Reshaping a minibinder against a Brassica terpene synthase

One leucine of the target lies against two helices of the starting three-helix minibinder. That target is a terpene synthase metal-binding domain-containing protein from Brassica. Every structure and binding effect here is computed, and none is measured.

Target: MQWGETFESWLCEAKWSKKGHIPSMEEYLRNGIISTAAHTIVLPISCLMESCFPQHKLKPGNYDNITTLLMTITRLLNDLQSYQKEREQGKINSVLLNMRSHCSFKIEDSIAYIEKIIESMRREFVEYVLMDELCDLPKPCKDIHMSVCKVFDMFFNKKNRYDSDTEMLQDIKKALYDPVNIRRLS

Starting binder: MISLRSVLISMAILLEIFKFFDSNSPIVPELKSELQEIAEEIEESDGSEEDNEKYFKKVRKIFRKLAKNL

In silico complex, binder last:
């Protein structure tokens, strides 16, 4: 079940921090995309909206590439936002790991490197959404994946980042109290 | 430790997902009300990080209710 897997991933990250273990970038991402739990949101909802959704795709190891891309994008976006705080807490973060892997990298170089990876993955993700040859998920399932990706872009894109959690909270409250109209995304 | 920002992002995701169910689901108004209560608790909070785990668990429970009752 996705939740048991996610809990084990959280435990793994906690053990790394407690023991001072420094994972490779590949080891970090393999575990870290599961701990973000984006798949625990999009896959159950896709299953409810589409009665033909293949149940085997709910199992760890069987996720479609579009789901794995979403999990990776969301983890890397979160890492870009949180690396300063996580460094202070002694936690592992991809920005910091990337600096260790490239001895000439300053923090700005590592951030730029991670941003390029995210940009490349975002383009691939959109290709999976648009091209049935690459991804045969039903359109409602693809739409949910896209919607979740857009929320992460909205909150983590450096050009559109909220300045404070208070501003975020006020926007959330406004959406909760006002009638929601379908709006075109420009 | 779960950040407040992570809690707020999970709430925003719920709001986006509700758009797919609003027309025919009586459970969504109930879940929106629960989400409103969480938002009010956060606003009244003194910013304690211990409370963020409580808020996150409540949001995840809303996701589970949505998945089970639709």
């Amino acid at each position: 079940m996705q939740w048991g897997e996610t809990f084990e991933s959280w435990l793994c990250e906690a053990k790394w921090s407690k023991k001072g273990h420094i994972p490779s970038m590949e080891e970090y991402l393999r575990n870290g995309i599961i701990s973000t739990a984006a798949h625990t949101i999009v896959l159950p909802i896709s299953c409810l909206m589409e009665s033909c959704f293949p149940q085997h795709k709910l199992k760890p190891g069987n996720y479609d590439n579009i789901t794995t891309l979403l999990m990776t994008i969301t983890r890397l976006l979160n890492d870009l936002q949180s690396y300063q705080k996580e460094r202070e807490q002694g936690k592992i973060n991809s920005v910091l790991l990337n600096m260790r892997s490239h001895c000439s990298f300053k923090i700005e170089d590592s951030i730029a490197y991670i941003e390029k990876i995210i940009e490349s993955m975002r383009r691939e993700f959109v290709e999976y959404v648009l091209m049935d040859e690459l991804c045969d998920l039903p359109k409602p399932c693809k739409d949910i994946h896209m919607s979740v990706c857009k929320v992460f872009d909205m909150f983590f894109n450096k050009k559109n980042r909220y300045d404070s959690d208070t501003e975020m909270l006020q926007d959330i409250k406004k959406a909760l109290y006002d009638p929601v109209n379908i709006r075109r995304l420009s | 430790m779960i950040s407040l920002r992570s809690v707020l992002i999970s709430m925003a995701i719920l709001l986006e997902i509700f758009k797919f169910f609003d027309s025919n689901s009586p459970i969504v108004p109930e879940l929106k009300s629960e989400l409103q209560e969480i938002a009010e608790e956060i606003e009244e909070s003194d910013g304690s990080e211990e409370d963020n785990e409580k808020y996150f668990k409540k949001v995840r429970k809303i996701f589970r209710k949505l998945a089970k009752n639709l």

The leucine is L176. Below, swapped residues belong to the binder and the residues they touch belong to the target. Each candidate is compared with the current lead, initially the starting binder.

1. Q: What does I9L/A12I/K19E do to helix 1? I9 rests on the target's F152, F155, F156 and M168, A12 meets F155, and K19 has no steady partner. A: It is predicted to impair binding, so the lead stays. No reliable pose emerges, though a branched isoleucine may be too bulky at position 12.

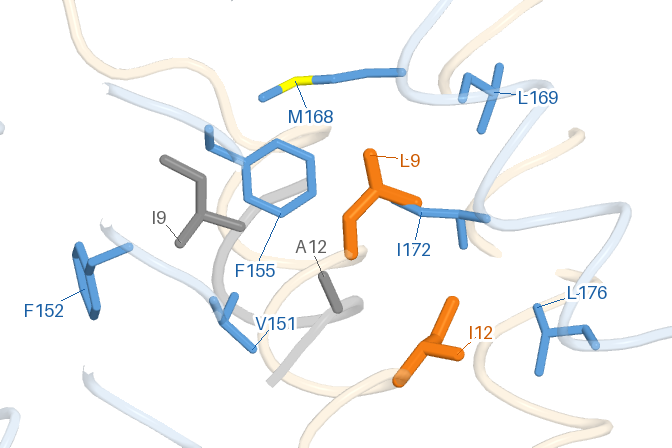
I9L and A12I are overlaid on the earlier pose near F152, F155 and I172, with old side chains gray, new ones orange and target residues blue. Here and below, any dashes link polar atoms that lie close in one sampled model; some don't hold up in repeat predictions, and the text doesn't count them.

2. Q: How does A39H/E49R/R60N fare? A39 in helix 2 grazes L169, K173 and L176, while in helix 3, E49 forms a salt bridge with K85 and R60 touches W3. A: It scores level with the lead, which stays. H39 packs more fully and hydrogen-bonds to L169's backbone, but the K85 bridge disappears and N60 only brushes W3. Gains and losses may cancel.

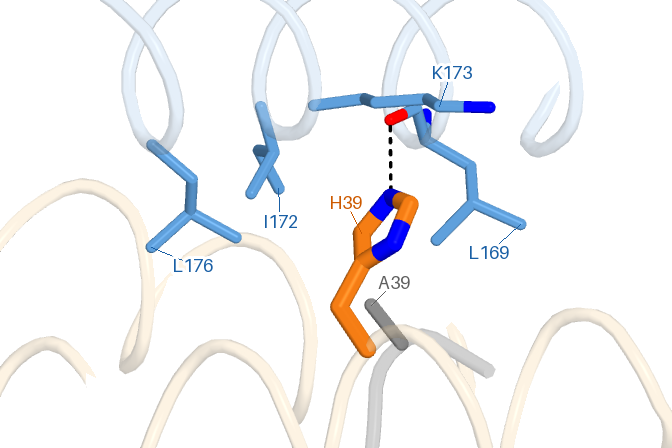
A39H is shown with target L169, I172, K173 and L176.

3. Q: What about K32R/A39N/L66E? In helix 2, K32 lies on L176 and A39 skims L169, K173 and L176; L66 in helix 3 brushes I45 and L48. A: The predicted effect is negative, and the swaps are dropped. The pose is uncertain, but polar groups beside these greasy patches could be costly.

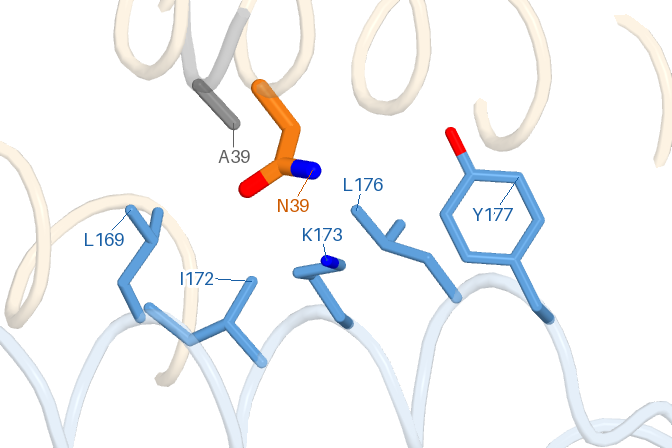
A39N is shown with target L169, K173 and L176.

4. Q: Would L4Y/I9D/I42M help or hurt? In helix 1, L4 touches D165 and I9 sits against the phenylalanine cluster; I42 in helix 2 meets L169. A: It is expected to hurt and is set aside. With no dependable pose, one can only suspect the cost of burying aspartate's charge among aromatic rings.

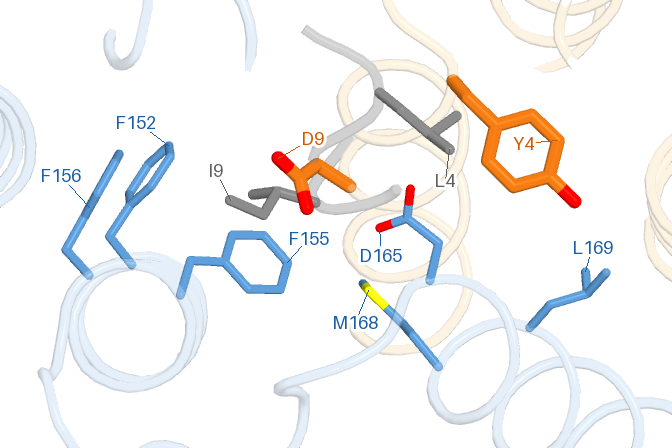
I9D and L4Y are shown with target F152, F155, F156 and D165.

5. Q: What follows from K32R/Q36M in helix 2, where K32 touches L176 and Q36 touches Y177? A: Predicted binding is essentially unchanged, as is the lead. R32 adds a hydrogen bond to A175's backbone, and M36 spans L176 and Y177, yet these extra contacts bring no clear benefit.

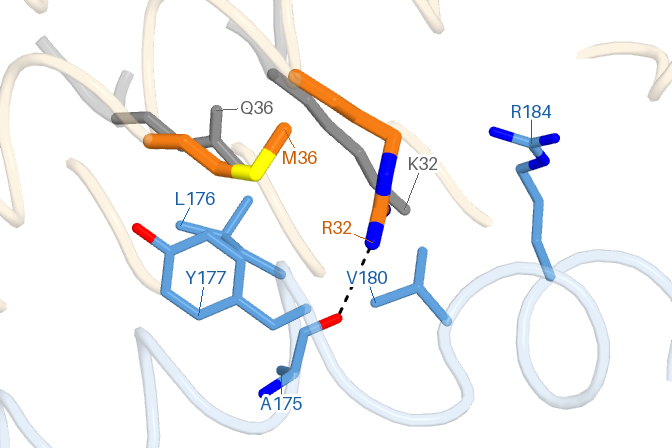
K32R and Q36M are shown with target A175, L176 and Y177.

6. Q: And Q36M/F56Y/L70Q? Q36 rests on Y177, F56 in helix 3 has no steady partner, and the terminal L70 lies on L48. A: This is predicted to improve binding and becomes the lead. The pose shifts: M36 covers K173, L176 and Y177, Y56 skims the stretch around H39 and L43, and Q70 only grazes L48. The binder's F63 also gains P44. The new seating may matter more than any single swap.

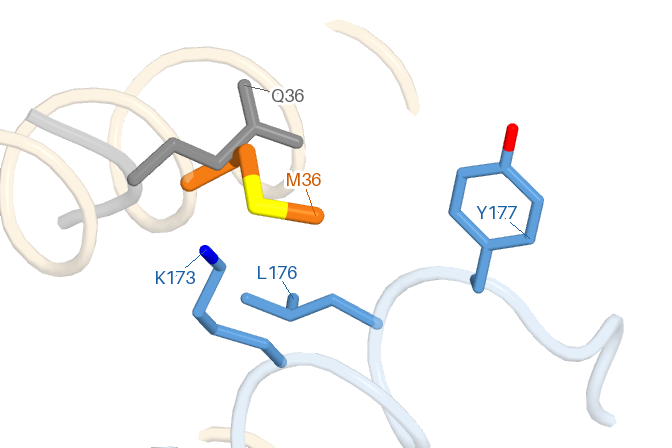
Q36M is shown with target K173, L176 and Y177.

7. Q: What happens with D22N/E43P? Loop residue D22 has no steady contact, while E43 in helix 2 touches L169, hydrogen-bonds to Q170 and pairs with K173's charge. A: It scores far below the lead and is discarded. No trustworthy pose results. Proline cannot supply those polar bonds and probably disrupts the helix.

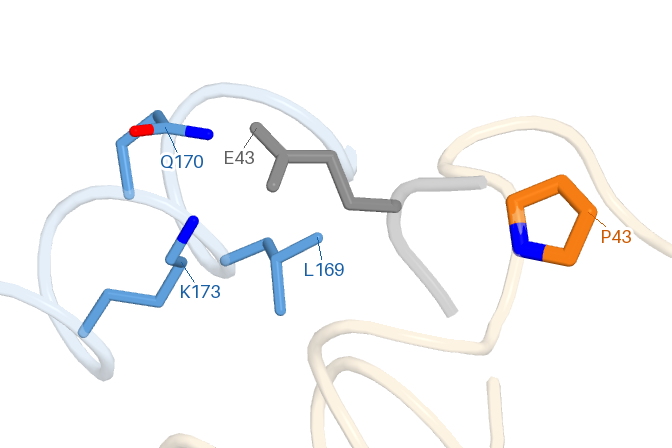
E43P is overlaid on the earlier pose beside target L169, Q170 and K173.

8. Q: Where does K32R/R60M land? K32 touches L176, and R60 in helix 3 now has no steady partner. A: It scores above the lead and replaces it. R32 hydrogen-bonds to the backbone of A175 and L176, while M60 settles on L43, P44 and C47. Methionine's flexible, nonpolar chain plausibly suits that patch, although the swaps share the credit.

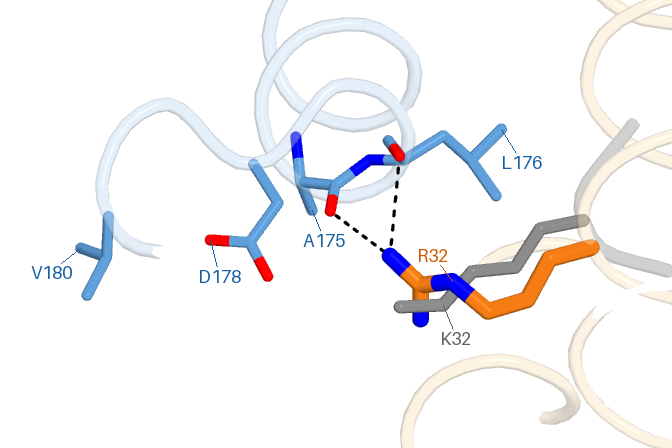
K32R is shown with target A175 and L176.

9. Q: What comes of L15V/A67G? L15 in helix 1 touches I172 and L176, and A67 in helix 3 touches C47 and L48. A: The predicted effect is positive, and both swaps carry forward. V15 keeps only L176, G67 grazes L48 and S51, and the binder's F18 now reaches L176. Smaller residues may allow a closer fit, but the contacts alone do not explain the gain.

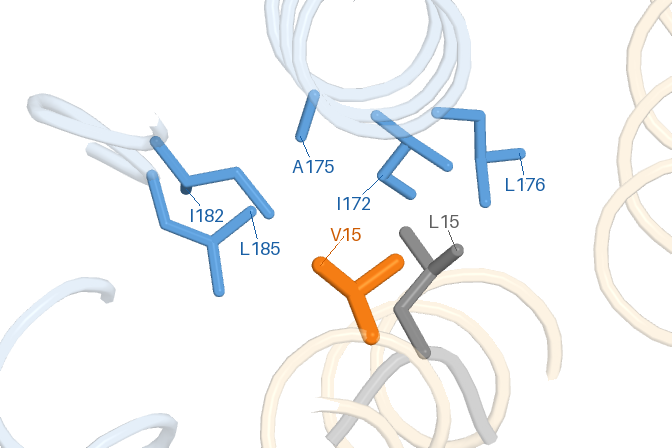
L15V is shown with target I172, A175 and L176.

10. Q: How about R32N/F63L? R32 bonds to L176's backbone and lies against L176 and P179; F63 in helix 3 covers P44 and L48. A: It is expected to hurt greatly, so the lead stands. N32 keeps the hydrogen bond but loses P179, and L63 meets I45 instead of the ring's partners. The binder's L66 also leaves L48. Lost packing seems the likely cost.

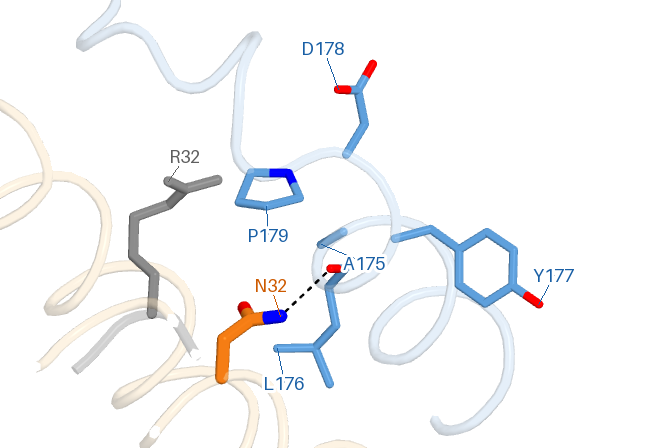
R32N is shown with target A175, L176 and P179.

11. Q: What does L35M/M60R bring? L35 in helix 2 touches L176, and M60 lies on L43, P44 and C47. A: The predicted effect is strongly negative, and neither swap stays. M35 retains L176, but R60 turns to W3, the pose shifts, and the binder's Y56 loses a hydrogen bond to H39's backbone. Arginine probably suits the nonpolar patch poorly, though M35 may contribute.

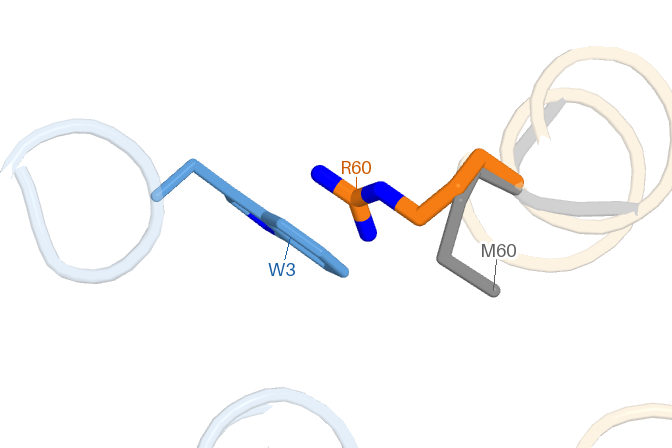
M60R is shown with target W3, the old binder overlaid on the new pose.

12. Q: What of L8V/E43N/Y56N, one swap per helix? L8 touches D165, M168, L169 and I172; E43 engages L169, Q170 and K173; Y56 bonds to H39 and rests on L43. A: It falls far below the lead in the predictions and is dropped. V8 reaches only F155 and M168, N43 keeps just its Q170 bond, and N56 loses steady contact. Shortening these side chains likely loosens several anchors together.

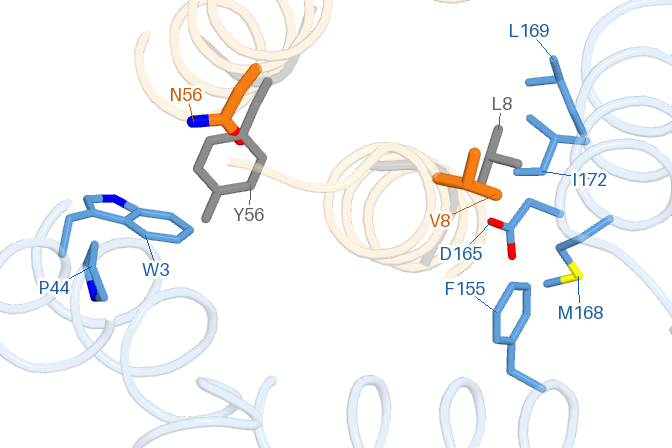
L8V and Y56N are shown with target P44, F155, M168, L169 and I172.

13. Q: How does helix 1 take I9L/E16L? I9 touches T40, F152 and F155, and E16 touches S147 and V151. A: The pair is predicted to impair binding, leaving the lead in place. L9 trades T40 for M168 and L16 adds K150, while the binder's I2 and Y56 lose their packing and hydrogen bond, respectively, at H39. Leucine's different branching may unsettle the fit, but it is never tested alone.

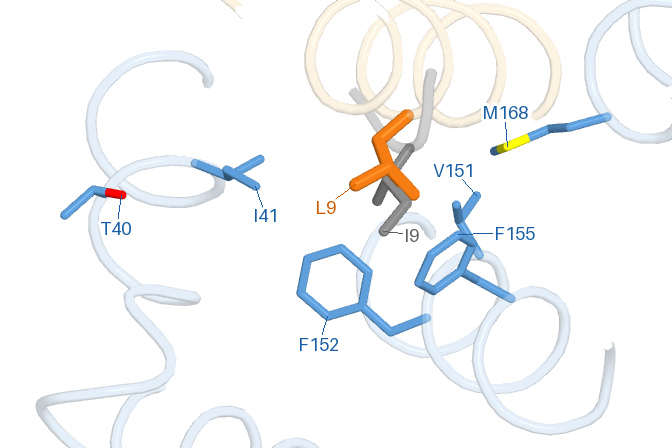
I9L is shown with target T40, F152, F155 and M168.

14. Q: What results from V15F/A39G/Q70S? V15 touches L176, A39 now rests on K173, and Q70 skims L48, M49 and P140. A: It is expected to hurt badly and is not kept. F15 adds A175, but the binder's F18 loses L176; G39 and S70 make only glancing contacts. The ring may crowd its neighbors, and glycine may weaken helix 2.

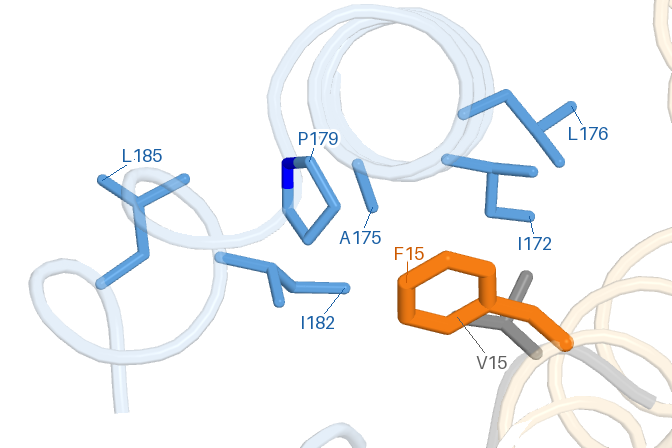
V15F is shown with target I172, A175 and L176.

15. Q: And A12I/L35V? A12 in helix 1 sits against V151 and I172, and L35 against L176. A: This scores far below the lead, which holds. V35 keeps L176, I12 meets F155 and I172, and the pose shifts, taking the binder's I9 off T40 and F18 off L176. As in candidate 1, position 12 may lack room for isoleucine.

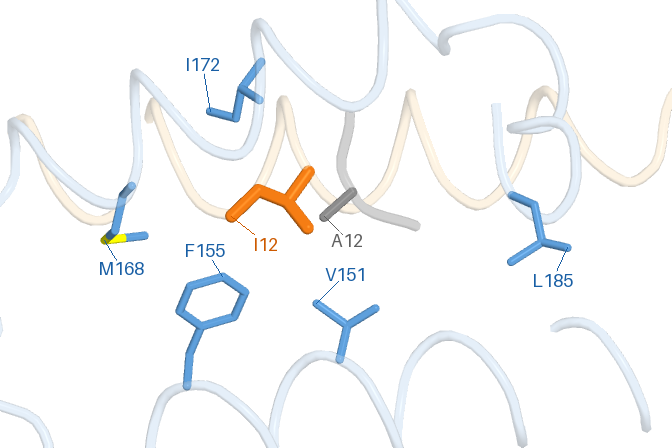
A12I is shown with target V151, F155 and I172.

16. Q: What does F20Y/F63I do? F20 in helix 1 touches D143, and F63 covers P44 and L48. A: The predicted effect is negative, so the lead stays. Y20 hydrogen-bonds to S147 and meets M49 and I144, while I63 moves to I41 and I45. The pose shifts, and the binder's I9 loses T40 and F155. The new bond apparently cannot offset the displaced packing.

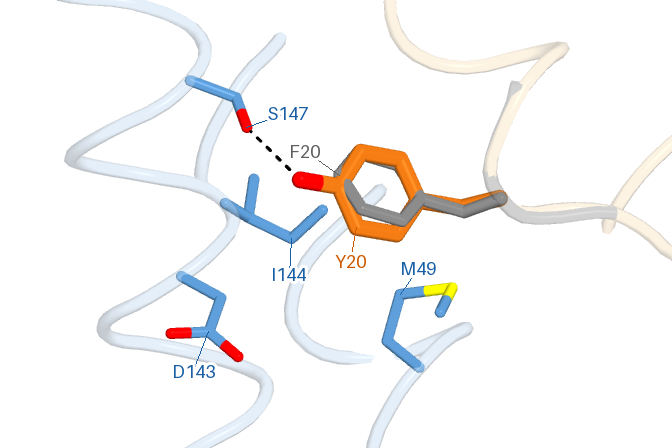
F20Y is shown with target M49, D143, I144 and S147, the old binder overlaid on the new pose.

The best design is candidate 9, carrying L15V/K32R/Q36M/F56Y/R60M/A67G/L70Q. It is predicted to bind far better than the start, with a confidently modelled interface.

Final binder: MISLRSVLISMAILVEIFKFFDSNSPIVPELRSELMEIAEEIEESDGSEEDNEKYYKKVMKIFRKLGKNQ

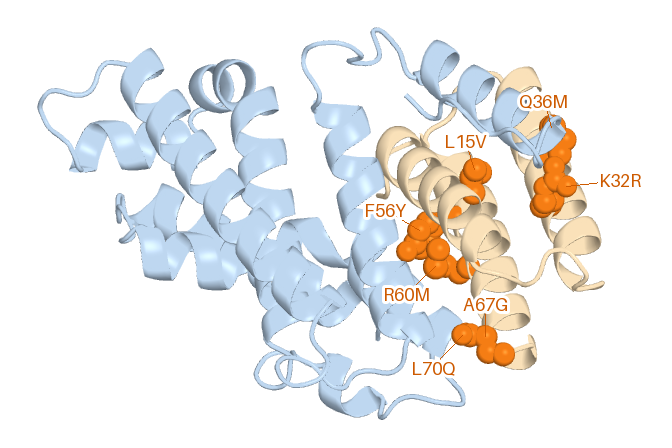
The final complex shows the target pale blue and the binder pale orange, with changed side chains as orange spheres.

Most swaps came in groups, so single-position preferences remain inferences. On helix 1, the predictions favor nonpolar L8 against the target's M168, L169 and I172, I9 against F152 and F155, and modest side chains at 12 and 15. On helix 2, they favor R32, L35 and M36 around the target's L176, with acidic E43 facing K173. On helix 3, they favor Y56 at the target's H39, nonpolar M60 on L43, P44 and C47, and aromatic F63 over P44 and L48. They argue against charge at 9 or 60, bulk at 12 or 15, proline at 43, and smaller side chains at 8, 56 or 63.